Engineer: The target is an inner membrane protein YgaP-like transmembrane domain-containing protein from Planctomycetota.

Target sequence: MCCESVTRTEFRVEEKTDPAINEQFQKDIEARILYYSQRIENIQQRLNELDSEWDIERVLETQASALTVVGVLLGITACKKWFLLPAIVGGFFLQHAITGWCPPVPLFRRLGIRTMREINQERYGLKALKGDFDEINSKTDEPPQSKALKVINAVKVDDIKRAVL

Starting minibinder: SLHDEILKNPRLRRYYEGEMRPGPGYGFEISLEINKIMFRLIREAIINPKKSDEVLFQLILFF

Computed backbone of the complex, before any changes:
């Protein structure tokens, strides 16, 4: 039944991707984590690269929006047939929003564009290697609020100031 | 088709075949290269009205 895949936000694209491609992404993530386990000083640079990586949703939003703007402008200025472009693109983008699939998804996945879940898998694996989580369980019998504050700090983006004006 | 036009680009084909590894901002680079191809096709459709329907169809089928 497809109702469960509609409600699973993070996995809907992966469920519609060729399992071999999904396995390759996982192998790549595992290989990078192993590589950086011996190069801890380089992890922060890699985390910064991950912060700049466009996930599949951002790539699709960009393509759909560009085609929509072009289609509307050409429909107004050149020929009304161009209004078909935003109408059809919008329909397929809606299908993607609900099910996780639209026609360019197989191509983009083959091109190496990852989901945010896959990017976050690598990000938090690298943060763990860097030691960001080492102190969370360092004390027994600490108040739950103290442990929660350690977790809150461990999952923060190091450059939150870059993301906020 | 637009899929075939995308794979004619040597850089995108290298990503498709797995020859290139992801680098900083590669998703943005992929989007930019695909946008360049799409806008070239749109420019051709504007210049040559006989290609207009073909280009519109290619763009629709891509998405």
């Amino acid at each position: 039944m497809c109702c469960e895949s509609v409600t699973r936000t993070e996995f809907r694209v992966e469920e519609k991707t060729d399992p071999a491609i999904n396995e390759q992404f996982q192998k790549d993530i595992e290989a990078r984590i192993l590589y950086y386990s011996q190069r801890i000083e380089n992890i922060q640079q890699r985390l910064n690269e991950l912060d700049s990586e466009w996930d599949i949703e951002r790539v699709l939003e960009t393509q759909a929006s560009a085609l929509t703007v072009v289609g509307v402008l050409l429909g107004i200025t050149a020929c009304k047939k161009w209004f078909l472009l935003p109408a059809i693109v919008g329909g397929f983008f809606l299908q993607h929003a609900i099910t996780g699939w639209c026609p360019p998804v197989p191509l983009f996945r083959r091109l190496g564009i990852r989901t945010m879940r896959e990017i976050n898998q690598e990000r938090y694996g690298l943060k763990a290697l860097k030691g960001d989580f080492d102190e969370i369980n360092s004390k027994t019998d600490e108040p739950p609020q103290s442990k929660a504050l350690k977790v809150i700090n461990a999952v923060k983006v190091d450059d939150i100031k870059r993301a906020v004006l | 088709s637009l899929h075939d036009e995308i794979l004619k680009n040597p850089r995108l084909r290298r990503y498709y075949e797995g020859e290139m590894r992801p680098g900083p901002g590669y998703g943005f680079e992929i989007s930019l290269e695909i946008n360049k191809i799409m806008f070239r096709l749109i420019r051709e459709a504007i210049i040559n009205p006989k290609k207009s329907d073909e280009v519109l169809f290619q763009l629709i089928l891509f998405f």

Analyst: Every structure and binding effect discussed here is inferred by computation, not measured.

Engineer: What does M38I+I42Q+D53E+I60W do to the binder?

Analyst: It is far inferior by the score, and its placement is unreliable. In the starting design, our reference, Met38 meets target Leu67, Ile42 meets target Val70, and Ile60 lies against target Leu84, Leu85 and Ile88. Polar glutamine or bulky tryptophan might disturb these hydrophobic contacts, but neither is tested alone.

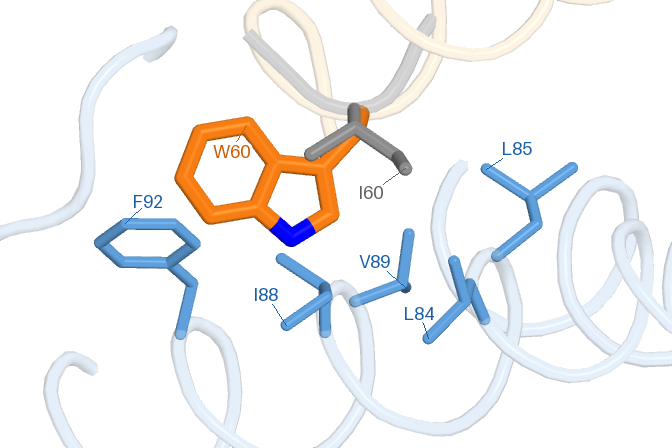
I60W overlaid on the earlier pose near target Leu84, Leu85 and Ile88, with the old side chain gray, the new orange and target residues blue. Throughout, dashed lines are the polar contacts of just the one model drawn; the text goes by what most predictions agree on, which may be fewer bonds.

Engineer: How about F28M+L59Y?

Analyst: The score is about level. Methionine still meets target Trp54, and tyrosine keeps leucine's contacts with target Leu67 and Leu85. Both positions appear to tolerate another sizeable side chain.

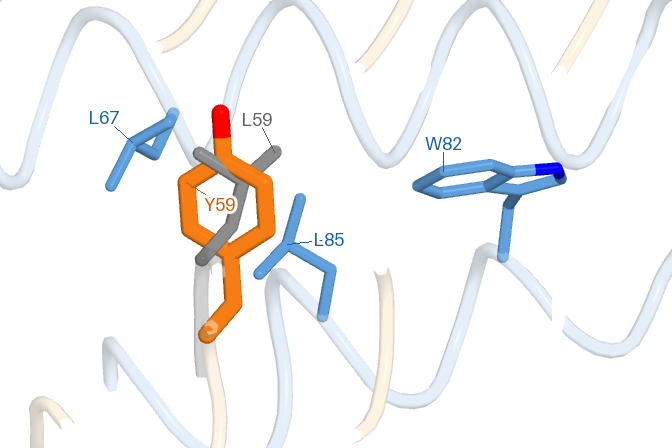
L59Y with target Leu67, Trp82 and Leu85.

Engineer: And F39W+F62H?

Analyst: This mutant is computed to be neutral. Trp39 loses phenylalanine's contact with target Val70, and His62 only grazes target Pro104, Leu107 and Phe108, where phenylalanine rested. The contacts don't explain why this costs so little.

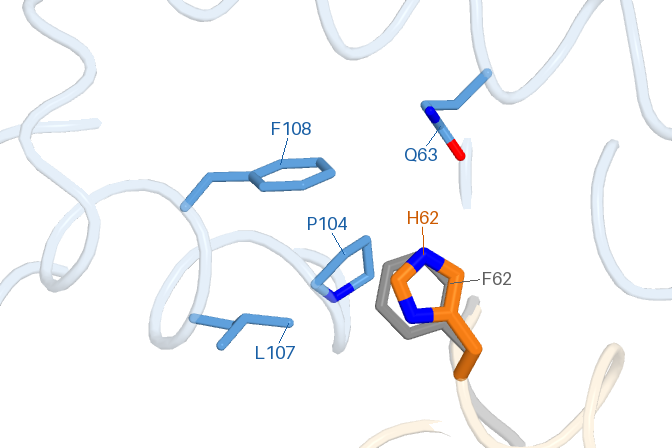
F62H with target Gln63, Pro104, Leu107 and Phe108.

Engineer: What happens with Y16F+Y26T+I30K+M38L?

Analyst: It is computed to be unfavorable, with no dependable docking. In the reference, Tyr16 touches target Leu107 and Leu111 and hydrogen-bonds to target Arg110. Losing its hydroxyl could matter, as could putting lysine where Ile30 meets target Ile113, but the four effects can't be separated.

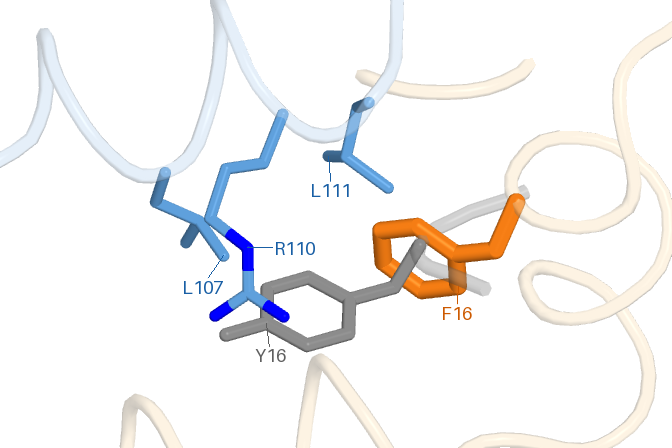
Y16F with target Leu107, Arg110 and Leu111.

Engineer: What about F28Y alone?

Analyst: It is on a par with the reference. Either ring lies against target Trp54, and the added hydroxyl finds no predicted partner.

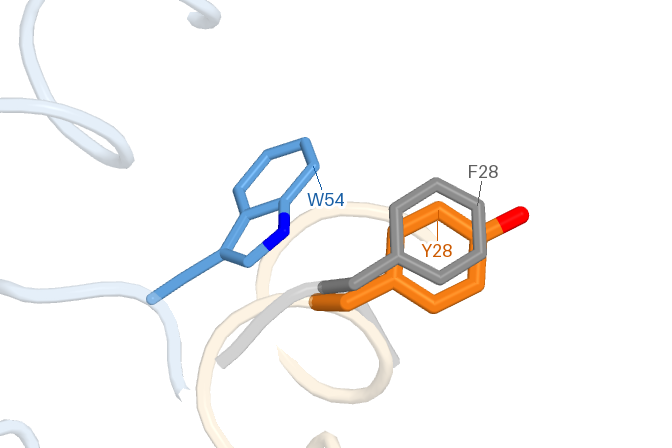
F28Y beside target Trp54.

Engineer: How does L7I+F63Y fare?

Analyst: By the score it is inferior, and its position on the target is uncertain. Leu7 has no stable target contact, while Phe63, at the binder's tip, sits among target Leu67, Val89, Phe92 and Pro104. A hydroxyl may fit poorly there, or isoleucine may unsettle the binder's first helix.

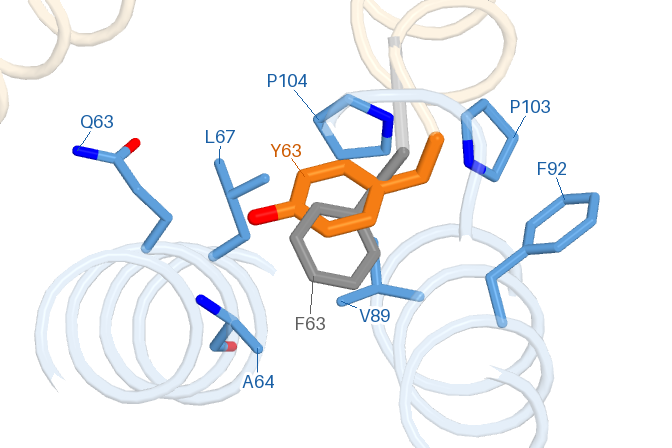
F63Y with target Leu67, Val89, Phe92 and Pro104.

Engineer: And the neighboring replacement, F62Y?

Analyst: The computed effect is negligible. Tyrosine keeps target Pro104 but drops target Leu107 and Phe108, so the original contacts at this position again look dispensable.

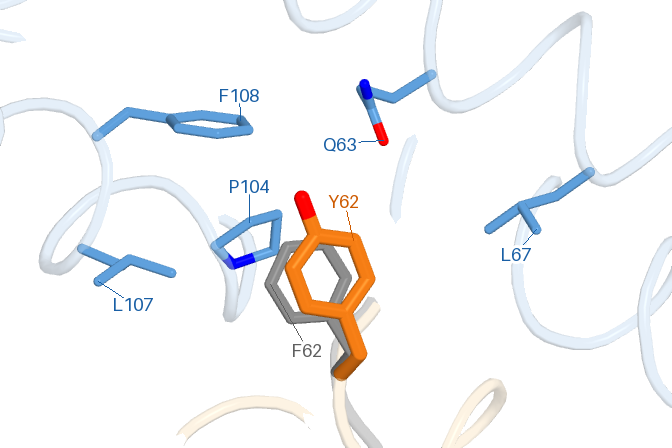
F62Y with target Pro104, Leu107 and Phe108.

Engineer: What comes of Y26S+L32R?

Analyst: It is superior by the score and becomes the reference. Tyr26 hydrogen-bonded to target Glu53 and the backbone of target Gly112, and touched target Ile113. Serine gives all that up, and position 32 has no lasting target contact as either leucine or arginine. The contacts leave the gain unexplained.

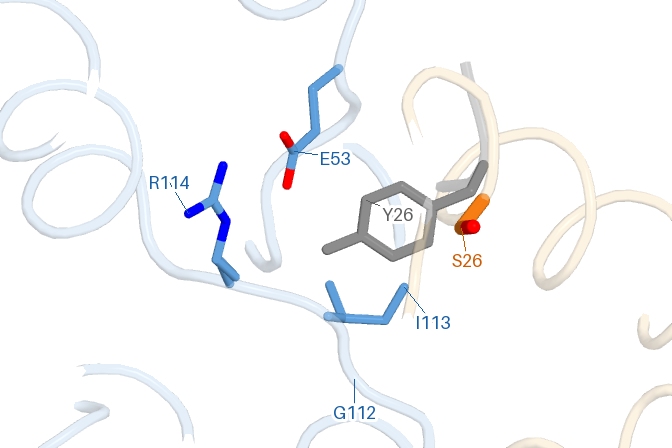
Y26S with target Glu53, Gly112 and Ile113.

Engineer: What does L56I do on that background?

Analyst: The score hardly moves. Isoleucine, in the binder's fourth helix, keeps target Lys81 and Trp82 but loses target Leu85, while binder Asp53 gains contact with that lysine.

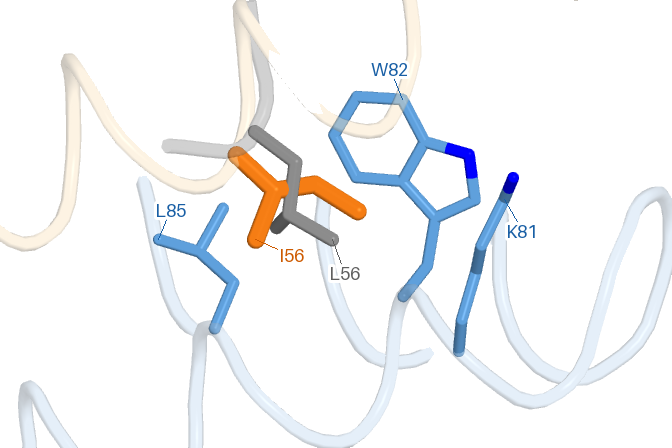
L56I with target Lys81, Trp82 and Leu85.

Engineer: How about L12Q+S52T+V55I+F63Y?

Analyst: That combination is computed to be unfavorable. Gln12 moves closer to target Leu111, but Thr52 trades serine's hydrogen bond to target Lys81 for contact with target Trp82, and Ile55 loses valine's faint touch on that tryptophan. Tyr63 gives up target Gln63 and Ala64. F63Y has now appeared in two inferior mutants, though never alone.

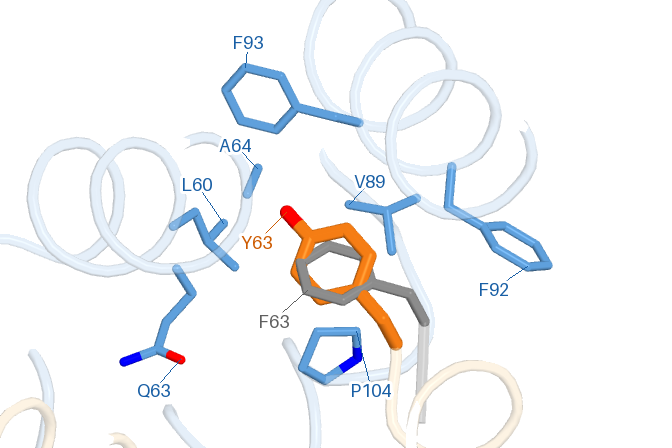
F63Y with target Gln63, Ala64, Val89, Phe92 and Pro104.

Engineer: And L56N+F63L?

Analyst: The mutant is inferior by the score. Asn56 only brushes the target's Lys81, Trp82 and Leu85, and binder Ser52 loses its hydrogen bond. Leu63 leaves phenylalanine's site and just reaches target Pro103. Since isoleucine is tolerated at 56, that position may need a hydrophobic side chain, though either replacement could be responsible.

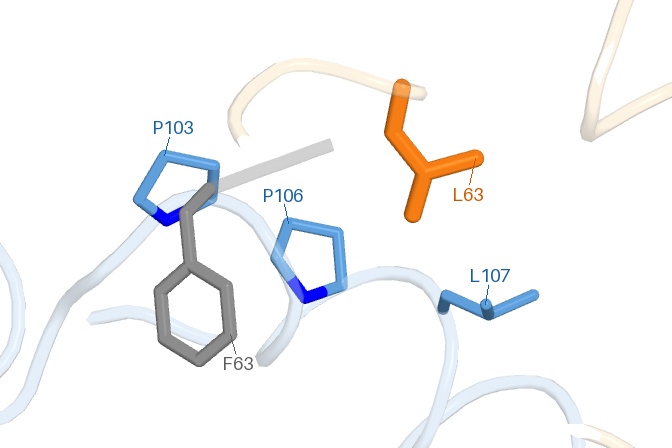
F63L near target Pro103, Pro106 and Leu107, with the old binder overlaid on the new pose.

Engineer: What is the result of L59D+F62W?

Analyst: The pair is computed to be unfavorable. Trp62 adds contacts with target Pro103 and Phe108, but Asp59 abandons target Leu67 and Leu85, and binder Ile60 loses target Leu84 and Ile88. A charge facing this greasy surface is the likelier problem, given that tyrosine was tolerated at 59.

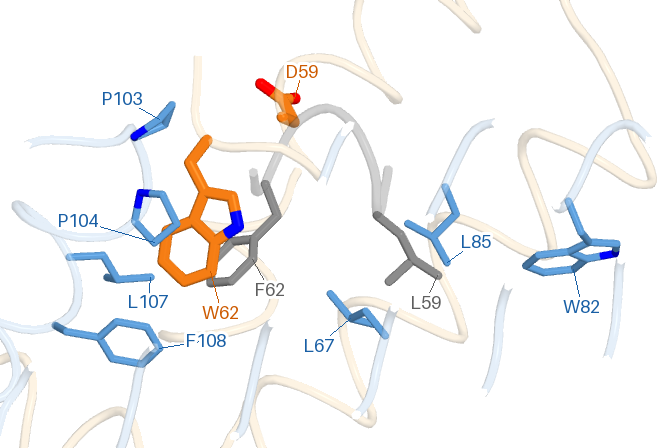
L59D+F62W with target Leu67, Leu85, Pro104 and Phe108.

Engineer: What about Y16V+I30L+D53E+L56I?

Analyst: It is far inferior by the score, with no trustworthy pose. L56I was neutral alone, which points toward the others. Valine removes the ring that spans target Leu107, Arg110 and Leu111, and glutamate could disturb Asp53's salt bridge to target Lys81. Leucine might also fit differently against target Leu111 and Ile113.

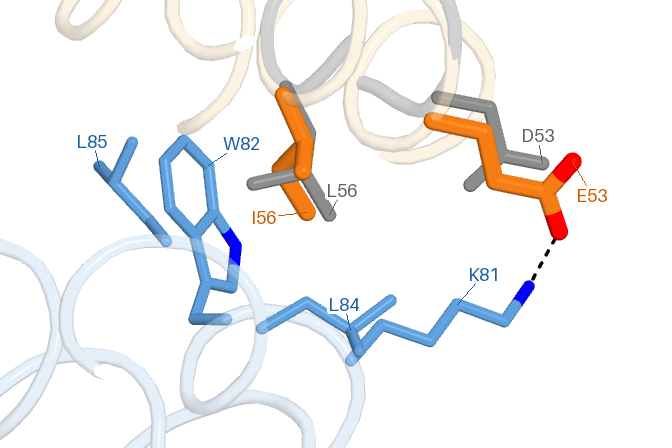
D53E+L56I with target Lys81, Trp82 and Leu85.

Engineer: How does G27A+F28Y+L56I+F62Y compare?

Analyst: It is computed to be favorable, so all four carry forward. Ala27, in the third helix, settles against target Trp54 and Ile113, which glycine only skimmed. Tyr62 now hydrogen-bonds to target Gln63, while Tyr28 and Ile56 behave much as they did singly. Alanine also suits helices better than glycine and is a plausible contributor, but the other three, each neutral earlier, may help in combination.

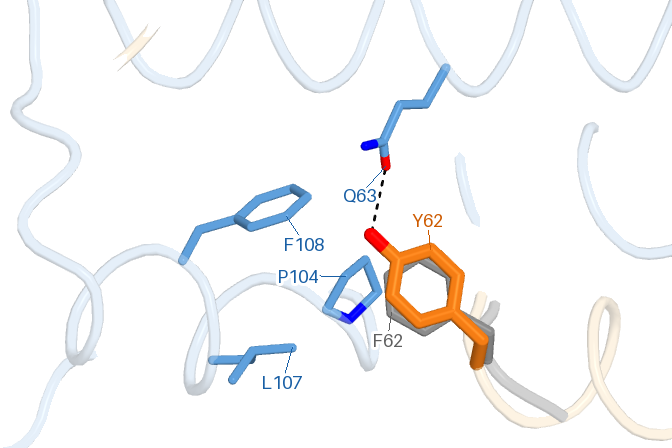
F62Y with target Gln63, Pro104, Leu107 and Phe108.

Engineer: And Y15L+I30T+N35L+K50E?

Analyst: This one is superior by the score and takes over as the reference. Leu15 and Thr30 both retain target Leu111, and position 50 stays clear of the target. Leu35 replaces asparagine's hydrogen bond to target Gln63 with nonpolar contact, while binder Ser31 gains side-chain and backbone hydrogen bonds to that glutamine. The exchange may help, but no replacement is isolated.

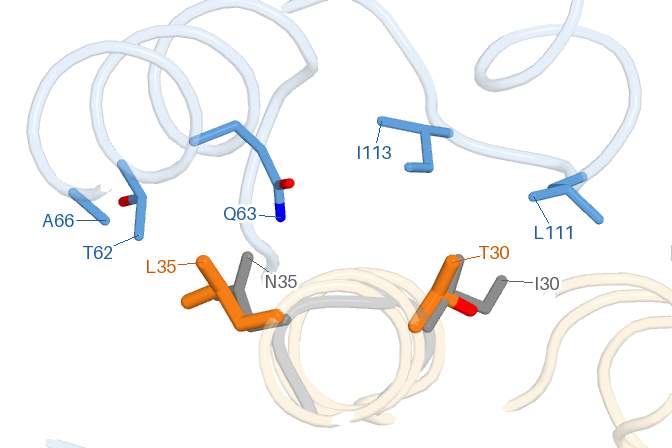
I30T+N35L with target Gln63, Ala66, Leu111 and Ile113.

Engineer: What does A27V+L59V do?

Analyst: It is computed to be strongly unfavorable. Val27 still meets target Trp54 and Ile113, and Val59 still meets target Leu67 and Leu85. Nearby, binder Ser31 loses target Trp54 and binder Ile60 loses target Leu85. Valine branches close to the backbone and may strain these helices, but the contacts scarcely account for so large a drop.

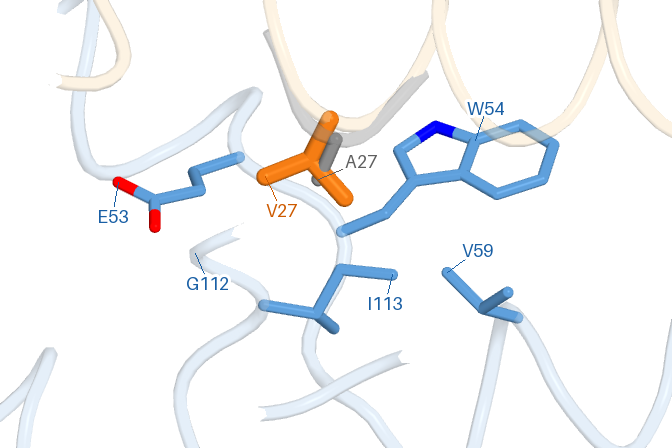
A27V with target Trp54, Val59 and Ile113.

Engineer: What about F63R?

Analyst: By the score it is superior, making it the new reference. Arginine keeps none of phenylalanine's contacts. Instead, binder Ile60 reaches target Phe92, Thr30 reaches target Phe108, and Leu35 reaches target Ala66, although a few other contacts lapse. Vacating the site may let the helices settle differently. That is tentative, since leucine also left it in an inferior mutant, albeit alongside L56N.

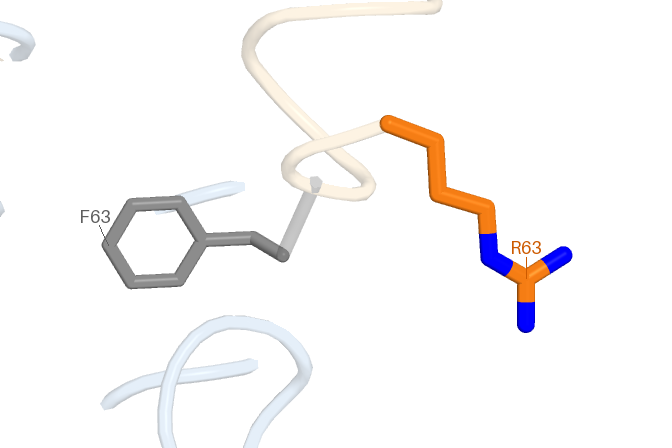
F63R, with the old binder overlaid on the new pose and no target residue near enough to draw.

Engineer: How does Y16W+R21H+I46M+I60W turn out?

Analyst: It is far inferior by the score. Trp16 loses tyrosine's side-chain hydrogen bond to target Arg110, and His21 turns arginine's salt bridge with target Asp28 into a hydrogen bond. Met46 adds target Trp82 to Leu74. Trp60 leaves target Ile88 and enters Phe63's former site, while binder Leu59 loses target Leu85. Both mutants containing I60W fare very poorly, so its bulk is suspect, though other replacements accompany it each time.

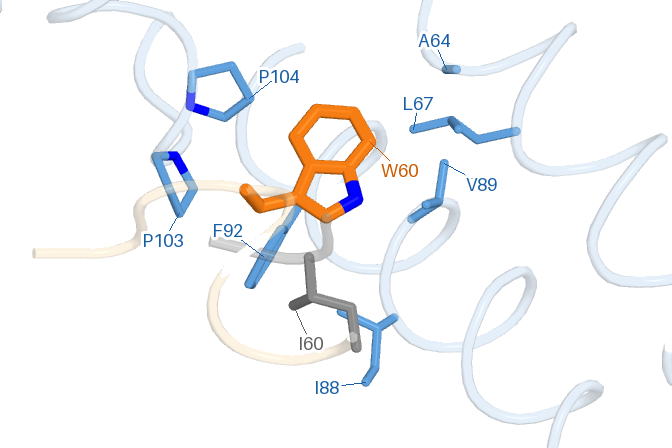
I60W with target Leu67, Ile88, Val89, Phe92 and Pro104.

Engineer: And P24R+Y62T?

Analyst: The computed effect is highly unfavorable. Arg24 touches target Glu49, as proline did, without forming a salt bridge. Thr62 loses tyrosine's hydrogen bond to target Gln63 and its contacts with target Leu67 and Phe108, and only grazes target Pro104 and Leu107. The ring may matter more now that Phe63 is gone, or the loop may need proline's rigidity.

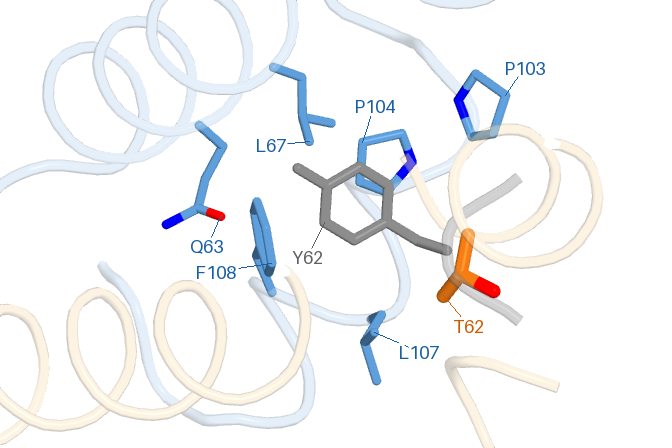
Y62T with target Gln63, Leu67, Pro104, Leu107 and Phe108.

Engineer: Which design is best overall?

Analyst: The mutant that introduced F63R. It is far superior to the start by the score, and its interface is confidently predicted. It carries Y15L+Y26S+G27A+F28Y+I30T+L32R+N35L+K50E+L56I+F62Y+F63R.

Its sequence: SLHDEILKNPRLRRLYEGEMRPGPGSAYETSREILKIMFRLIREAIINPEKSDEVIFQLILYR

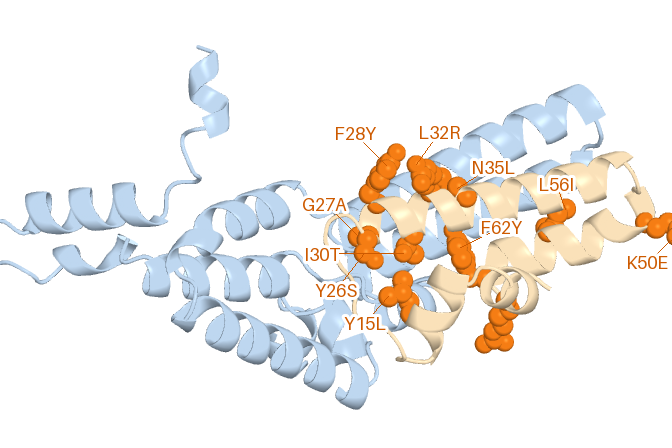
The final complex, with the target pale blue, the binder pale orange and side chains that differ from the start as orange spheres.

Engineer: So what does this target want from a binder?

Analyst: The predictions favor a broad hydrophobic face with a few polar anchors. Binder Met38, Phe39, Ile42 and Ile46 cover target Leu67, Val70 and Leu74, while binder Ile56, Leu59 and Ile60 cover target Trp82, Leu85, Ile88 and Phe92. Small Ala27 and a larger residue at 28 suit target Trp54.

For anchors, they favor binder Tyr16 at target Arg110, Arg21 at target Asp28, Ser52 and Asp53 at target Lys81, and Ser31 and Tyr62 at target Gln63. The best design also has serine at 26 and arginine at 63, so keeping every aromatic contact is unnecessary.

They lean against polar or charged residues at 42, 56 and 59, tryptophan at 60, tyrosine at 63, valine at 27 and 59, replacing Tyr16, and removing the ring at 62. These cautions all come from combined replacements, so each remains an inference about predicted binding.